Engineer: A methionine on a long helix sits at the heart of this site, with a greasy strip running to either side. The target is a cyclic nucleotide-binding protein from Chthoniobacter.

Target sequence: MDVELLRNVSILRKLTEEELRALCALMLIREVNTKERIIEEGTPVKNFSIVTEGVVHIRRMANKREMLLGRLGPGGFFGEINLFDPGVATASIYAMKPTKLAYIDYEAFHQFMESNTVVGYKIVSSMMTEMARRLRQTSARLVNTAYWSSAEGAIPHPSPPAAQG

Starting minibinder: MKDLKDDFKKEVKDFLSRDFDNELAKQLEELANELSSFFDYFESGGATPKEGLKFLKKMAKAFDKALKDHDYYYYYFFQ

Here is the predicted structure of the unmutated complex.
Amino acid sequence: MDVELLRNVSILRKLTEEELRALCALMLIREVNTKERIIEEGTPVKNFSIVTEGVVHIRRMANKREMLLGRLGPGGFFGEINLFDPGVATASIYAMKPTKLAYIDYEAFHQFMESNTVVGYKIVSSMMTEMARRLRQTSARLVNTAYWSSAEGAIPHPSPPAAQG
Amino acid sequence: MKDLKDDFKKEVKDFLSRDFDNELAKQLEELANELSSFFDYFESGGATPKEGLKFLKKMAKAFDKALKDHDYYYYYFFQ
Repeated sequence: MDVELLRNVSILRKLTEEELRALCALMLIREVNTKERIIEEGTPVKNFSIVTEGVVHIRRMANKREMLLGRLGPGGFFGEINLFDPGVATASIYAMKPTKLAYIDYEAFHQFMESNTVVGYKIVSSMMTEMARRLRQTSARLVNTAYWSSAEGAIPHPSPPAAQG
Repeated sequence: MKDLKDDFKKEVKDFLSRDFDNELAKQLEELANELSSFFDYFESGGATPKEGLKFLKKMAKAFDKALKDHDYYYYYFFQ
């Protein structure tokens, strides 16, 4: 697997070349067809996965409807939250076009992070930064919606309230 | 580690400087404060990567619940 596929993954950006190559050597490639379900909501999660090619949708059942929670292109990742506290998938994941995933099972990832303590700290610190970024993005959307609610006139509408990306 | 801490501080500081009036925005601000406090603890060596991931799972669940309670099913931090 080409290490360049991992270089732009946000939670891996602080890893050195040597650290990235070590992780890359533990990862496998899975090819997935268009419309194939990669993860079913409510089933056990056992892998950390990175989208290296293609696009996936994250969807969840809410109020008897399937809601789109987000989409991931190359550099997007999933399966990280259950890594050290195993559980079931809280959403389904579907390939929307031919997709390649680089993946590593949780046991191998635990061993990698434990044997490379600095890498473990780098990855977790980056995950915290990513969470802060997503909080900011959600906050910005809320502020924009509040602006529309208090403003009258010809200001263009933001995204519809029922669809958020 | 210093670069990661600076990036984190910037993202949280920008978020906390906003003036929010609704209940969801207040809950998100409280989550950001909790994240900031834990980040300082984690960066000081007070927690292991495993403990940090468990904290992140707790934060992700709290954020998801806040969004769900306000009918905001549009974002998910991590899977």

Analyst: That is the target's Met128, covered by the binder's two helices, while an aromatic tail reaches toward the target's strands. All structures and outcomes here come from a prediction model, and real binding may differ.

Engineer: The starting binder is our template, meaning the best design so far, and changes are always to the binder. What about phenylalanine 15 to asparagine and phenylalanine 78 to tyrosine?

Analyst: The first rests on target Leu135 and Ser139, the second on Glu80, Ile81, Glu130 and Met131. The pair is predicted to be neutral. Both lose their packing, but the pose shifts and binder Leu31 reaches target Leu135, perhaps compensating.

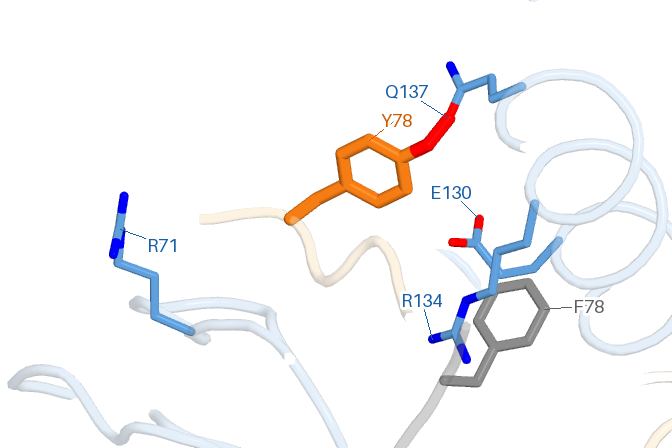
Phenylalanine 78 to tyrosine near target Arg71, Glu130 and Arg134, with the old side chain gray, the new orange and the target blue. Each close-up shows one of several predicted models, with close polar atoms joined by dashes; the text counts only contacts that most of the models share.

Engineer: Methionine 59 to phenylalanine, with tyrosine 76 to glutamine?

Analyst: The methionine touches target Met131; the tyrosine, Arg60 and Leu69. The modelled interface holds level. The new ring spans target Met131 and Leu135, while the glutamine only grazes Arg134, so gain and loss may cancel.

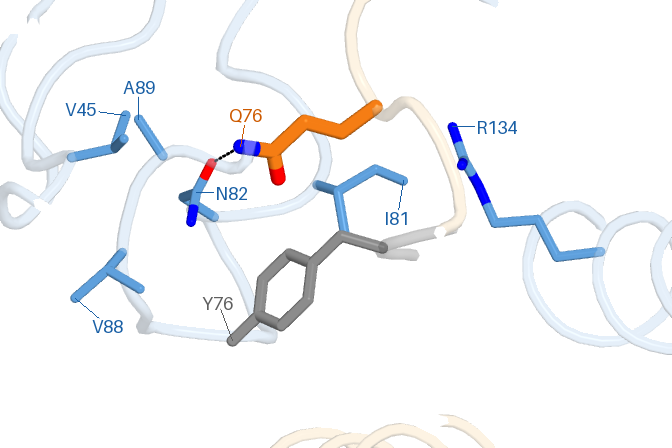
Tyrosine 76 to glutamine, with target Ile81, Asn82 and Arg134.

Engineer: Leucine 4 to tyrosine, phenylalanine 42 to leucine and phenylalanine 78 to histidine?

Analyst: Position 4 meets target Lys14, Ser125 and Ser126, position 42 nestles among Tyr121, Val124, Ser125 and Met128, and 78 lies against Ile81 and Met131. The modelled interface deteriorates sharply. The tyrosine keeps some packing and the histidine finds backbone hydrogen bonds, but the leucine leaves its hollow, possibly being too small to fill it.

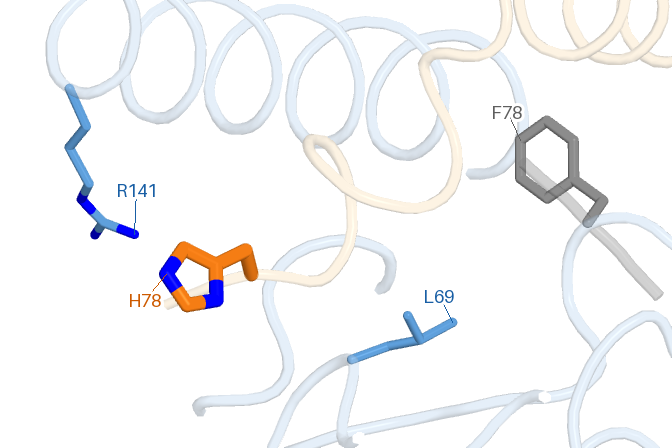
Phenylalanine 78 to histidine, with target Leu69 and Arg141.

Engineer: Leucine 24 to phenylalanine, lysine 57 to methionine and tyrosine 74 to glutamate?

Analyst: The leucine contacts target Leu142, the lysine pairs with Asp85, and the tyrosine skims Met67 and Leu69. This is predicted to be deleterious. The glutamate pairs with target Arg60, the phenylalanine moves to Leu135 and the methionine to Phe84 and Met113. Central packing on Met131 and Ala132 loosens, probably outweighing those gains.

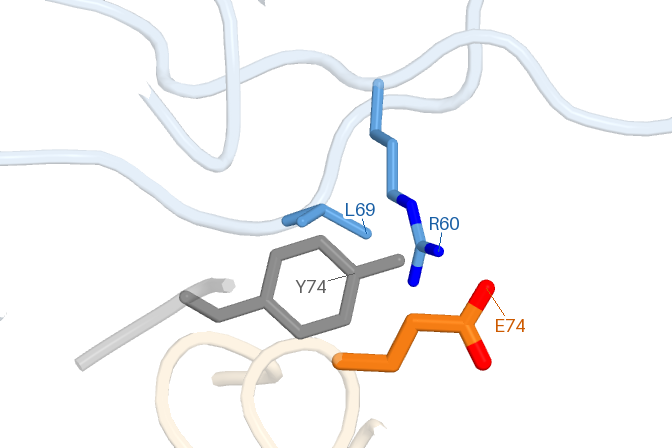
Tyrosine 74 to glutamate, with target Arg60 and Leu69.

Engineer: Phenylalanine 39 to alanine and lysine 50 to arginine?

Analyst: The ring lies on target Ser125 and Met128; the lysine has no lasting partner. The prediction is neutral, so the template stays. Alanine still reaches target Met128 and arginine forms a salt bridge with Glu114, suggesting the ring is dispensable here.

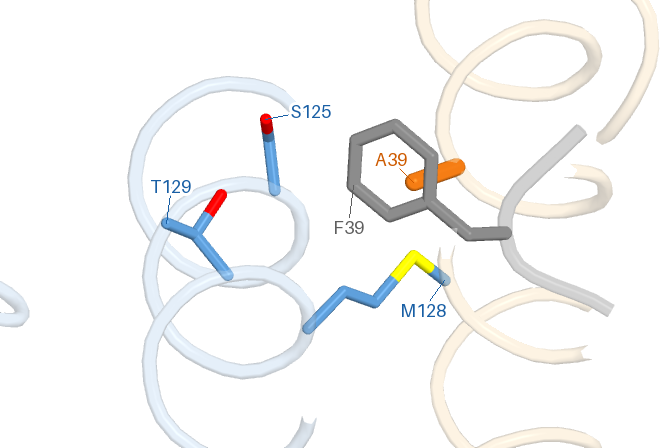
Phenylalanine 39 to alanine, with target Ser125, Met128 and Thr129.

Engineer: And phenylalanine 39 to asparagine, with lysine 57 to tryptophan?

Analyst: These replace the ring on target Met128 and the charge facing Asp85. The design is predicted to be strongly deleterious. Asparagine hydrogen-bonds to target Tyr121, and tryptophan settles among Leu83, Phe84, His110, Met113 and Val124. That bulk may pull the binder out of register, since binder Leu35 loses target Met131 and Ala132.

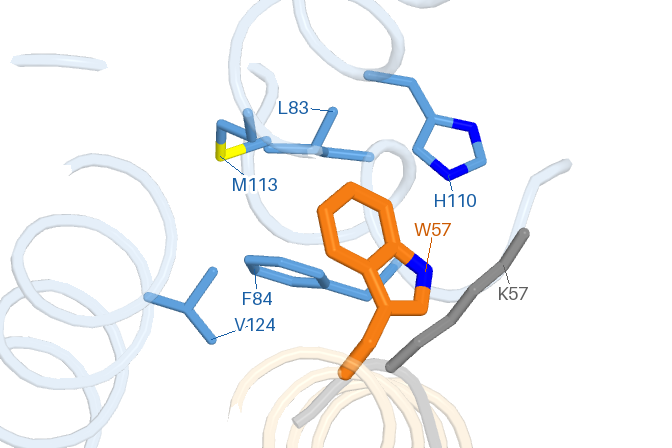
Lysine 57 to tryptophan, with target Leu83, Phe84, His110, Met113 and Val124.

Engineer: Glutamate 43 to tyrosine, glycine 52 to proline and tyrosine 73 to leucine?

Analyst: The glutamate hydrogen-bonds to target Ser125, the glycine sits just off Val124 and Met128, and the tyrosine touches Ala62. The modelled interface deteriorates badly, and no reliable placement emerges. Proline could disrupt the binder's second helix, though its effect is not isolated.

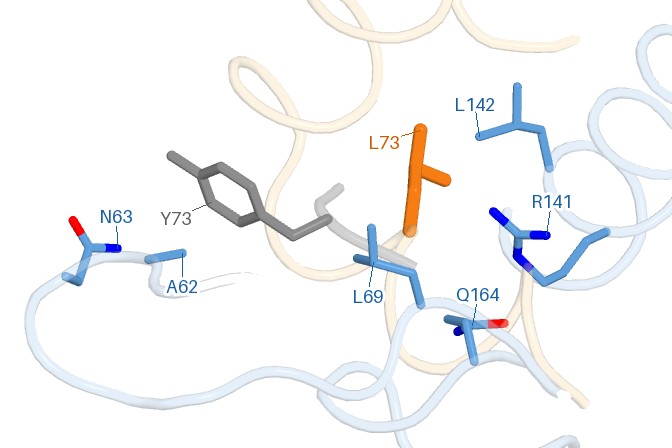
Tyrosine 73 to leucine, with target Ala62, Asn63 and Leu69.

Engineer: Arginine 18 to leucine, lysine 57 to isoleucine and phenylalanine 63 to methionine?

Analyst: The arginine sits near the like-charged target Arg136, the lysine pairs with Asp85, and the ring covers Leu135 and Thr138. The modelled interface deteriorates. Leucine finds target Ser139 and Ala140, isoleucine Phe84, and methionine the patch around Met128. Relieving the repulsion apparently cannot offset a shift that takes binder Leu35 off target Met128 and Met131.

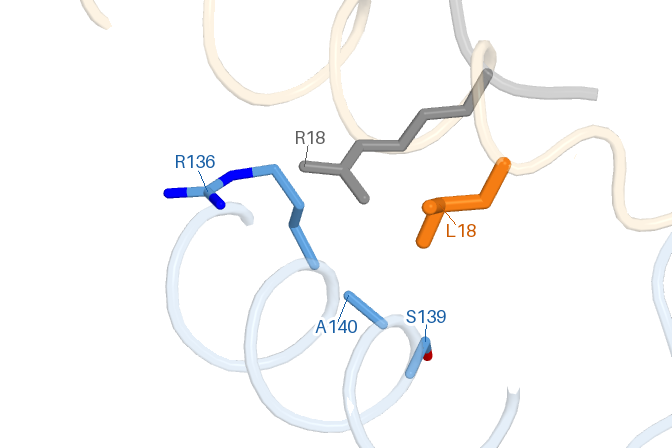
Arginine 18 to leucine, with target Arg136, Ser139 and Ala140.

Engineer: Tyrosine 73 to histidine, plus phenylalanine 78 to leucine?

Analyst: These tail residues touch target Ala62 and the Ile81 patch, respectively. The predicted effect is neutral. Both replacements make only glancing contact, which suggests neither ring is essential.

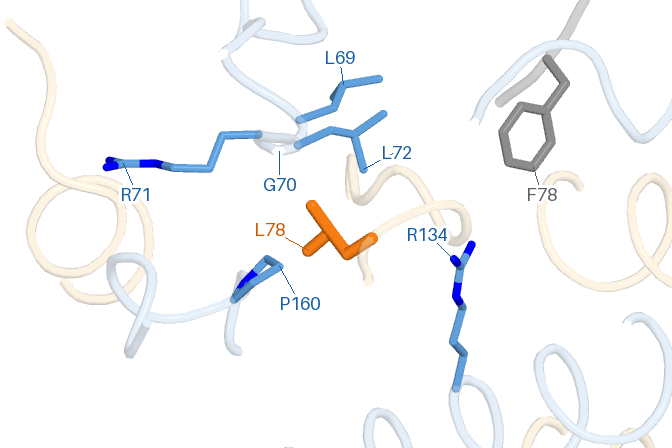
Phenylalanine 78 to leucine, with target Leu69, Gly70 and Arg134.

Engineer: Alanine 47 to isoleucine, proline 49 to glycine and aspartate 64 to tyrosine?

Analyst: The alanine's backbone bonds to target Tyr121, the proline rests on Gly120 and Tyr121, and the aspartate is free. The set is predicted to be deleterious. Tyrosine packs into target Ile81, Phe84 and Met131, and glycine takes over the Tyr121 bond, but central packing slips again. A floppier turn or the added bulk could be responsible.

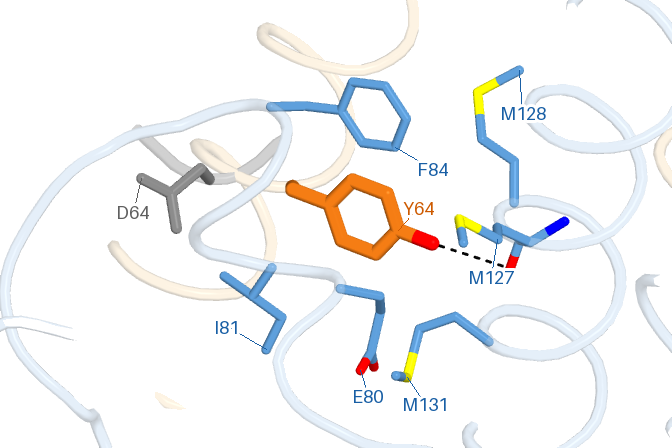
Aspartate 64 to tyrosine, with target Glu80, Ile81, Phe84 and Met131.

Engineer: Phenylalanine 42 to aspartate and alanine 60 to valine?

Analyst: The ring fills the hollow beside target Val124 and Met128, and the alanine brushes Ile81 and Met131. The modelled interface deteriorates severely, leaving the binder's position uncertain. Losing the ring and putting charge against a greasy surface is the likeliest cause, though valine may contribute.

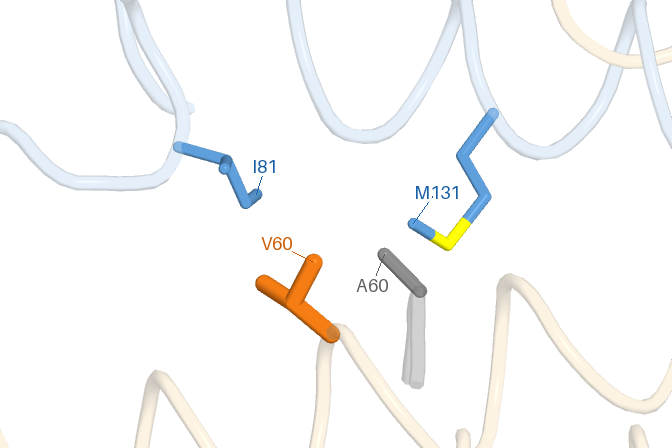
Alanine 60 to valine, with target Ile81 and Met131.

Engineer: Tyrosine 73 to methionine, phenylalanine 77 to methionine and phenylalanine 78 to leucine?

Analyst: Position 73 touches target Ala62, 77 lies on Met131, Arg134 and Leu135, and 78 on the Ile81 patch. The modelled interface is essentially unchanged in quality. All three largely let go, so the helices probably do most of the holding.

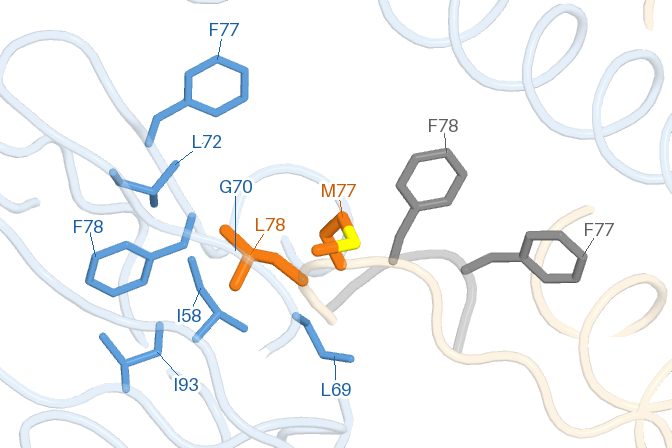
Phenylalanine 77 to methionine and phenylalanine 78 to leucine, with target Ile58, Leu69 and Leu72.

Engineer: Phenylalanine 38 to isoleucine, phenylalanine 39 to serine and leucine 67 to glutamine?

Analyst: Both rings press on target Met128, while the leucine hardly reaches Thr138. This is predicted to be highly deleterious, with no dependable pose. Alanine is tolerated at 39, so removing both rings together, or weakening the binder's own core, seems a better explanation.

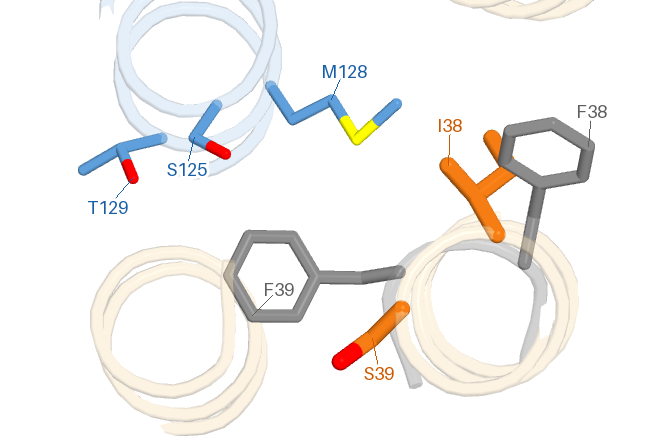
Phenylalanine 38 to isoleucine and phenylalanine 39 to serine, with target Ser125, Met128 and Thr129.

Engineer: Phenylalanine 38 to tyrosine, with tyrosine 75 to threonine?

Analyst: The first contacts target Met128, the second Arg141. The modelled interface improves, and this becomes the template. Tyrosine keeps a ring on target Met128, while threonine only skims Leu69. Elsewhere, binder Ala25 and Glu29 gain target Leu142 and Ser139, but those contacts also appear in a neutral design, so the cause is unclear.

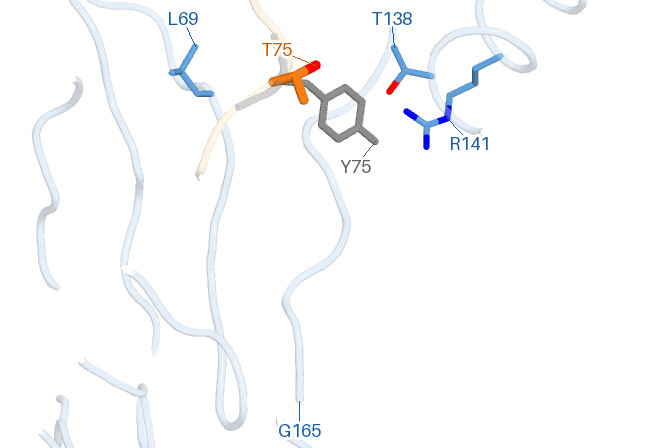
Tyrosine 75 to threonine, with target Leu69, Thr138 and Arg141.

Engineer: On that template, lysine 13 to histidine, phenylalanine 42 to asparagine and tyrosine 73 to methionine?

Analyst: The lysine has no steady partner, the phenylalanine occupies its hollow by target Met128, and the tyrosine touches Ala62 and Met67. The modelled interface deteriorates greatly, and the binder cannot be placed with confidence. Methionine 73 appears in a neutral design, so suspicion falls on losing the ring at 42.

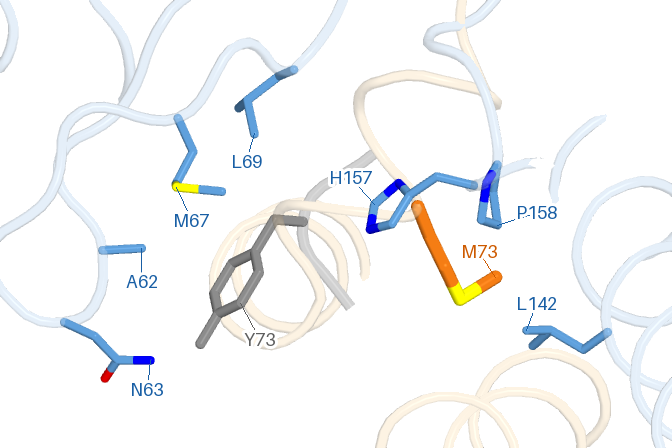
Tyrosine 73 to methionine, with target Ala62, Asn63 and Met67.

Engineer: Leucine 35 to valine, phenylalanine 39 to lysine and glutamine 79 to leucine?

Analyst: The leucine covers target Met128, Met131 and Ala132, the ring touches Ser125 and Met128, and the glutamine hydrogen-bonds to the backbone of Ile81 and Ala91. The combination is predicted to be beneficial and becomes the template. Valine keeps all three partners, and lysine lies along target Met128 and Thr129, presumably using its hydrocarbon stem. The terminal leucine packs on target Ile58 and bonds backbone to backbone with Gly79, Glu80 and Ile81. That anchoring may help, though no change is isolated.

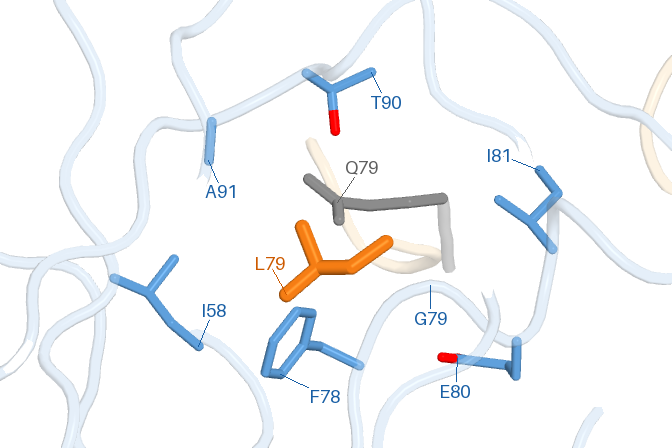
Glutamine 79 to leucine, with target Ile58, Gly79, Glu80 and Ile81.

Engineer: Threonine 48 to alanine, leucine 53 to methionine and lysine 61 to methionine?

Analyst: The threonine grazes target Tyr121, the leucine sits among Phe84, Met113 and Val124, and the lysine pairs with Asp85. The modelled interface deteriorates markedly, and the pose is different. Alanine makes no lasting contact, methionine 53 moves to target Met113 and Glu114, and methionine 61 just brushes Phe84. Losing both packing and a salt bridge plausibly unseats the second helix.

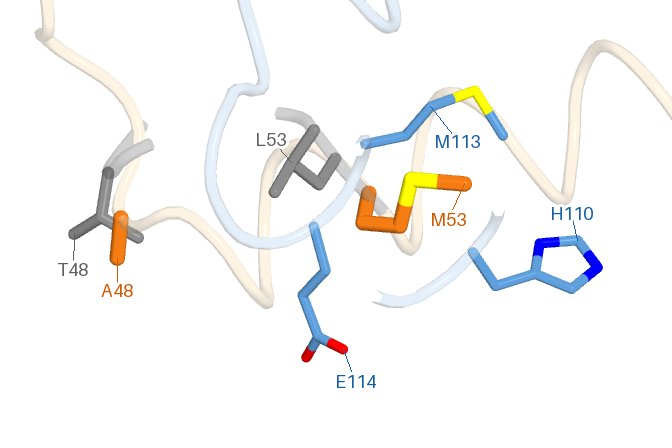
Threonine 48 to alanine and leucine 53 to methionine, with target His110, Met113 and Glu114.

Engineer: Which design is best overall?

Analyst: The current template, carrying Val35, Tyr38, Lys39, Thr75 and Leu79. Its predicted interface is confident and improves on the start.

Final binder: MKDLKDDFKKEVKDFLSRDFDNELAKQLEELANEVSSYKDYFESGGATPKEGLKFLKKMAKAFDKALKDHDYYYTYFFL

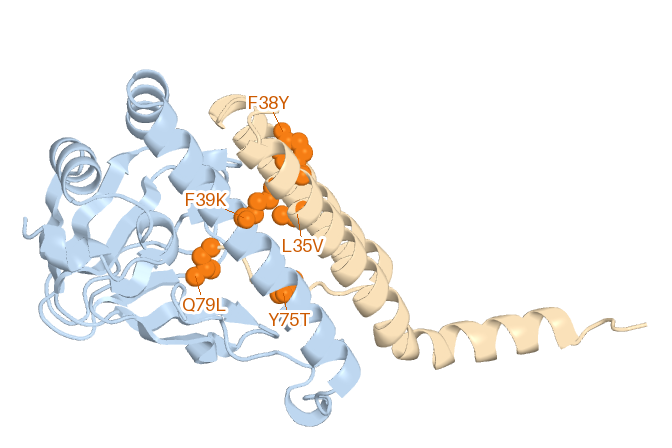
The final complex, with the target pale blue, the binder pale orange and the changed side chains as orange spheres.

Engineer: So what does this target want?

Analyst: The predictions favor hydrophobic cover along its long helix: binder Phe42 beside target Val124 and Met128, a ring at 38, and valine or leucine at 35 over Met131 and Ala132. They also favor binder Leu53 against target Phe84, lysines at 57 and 61 near Asp85, and a terminal leucine by Ile58. Position 39 accepts alanine or lysine, and much of the tail is forgiving.

They disfavor smaller or polar residues at 42, hydrophobic replacements for those two lysines, and new packing that displaces the central contacts. Since the changes come in groups, each preference remains an inference.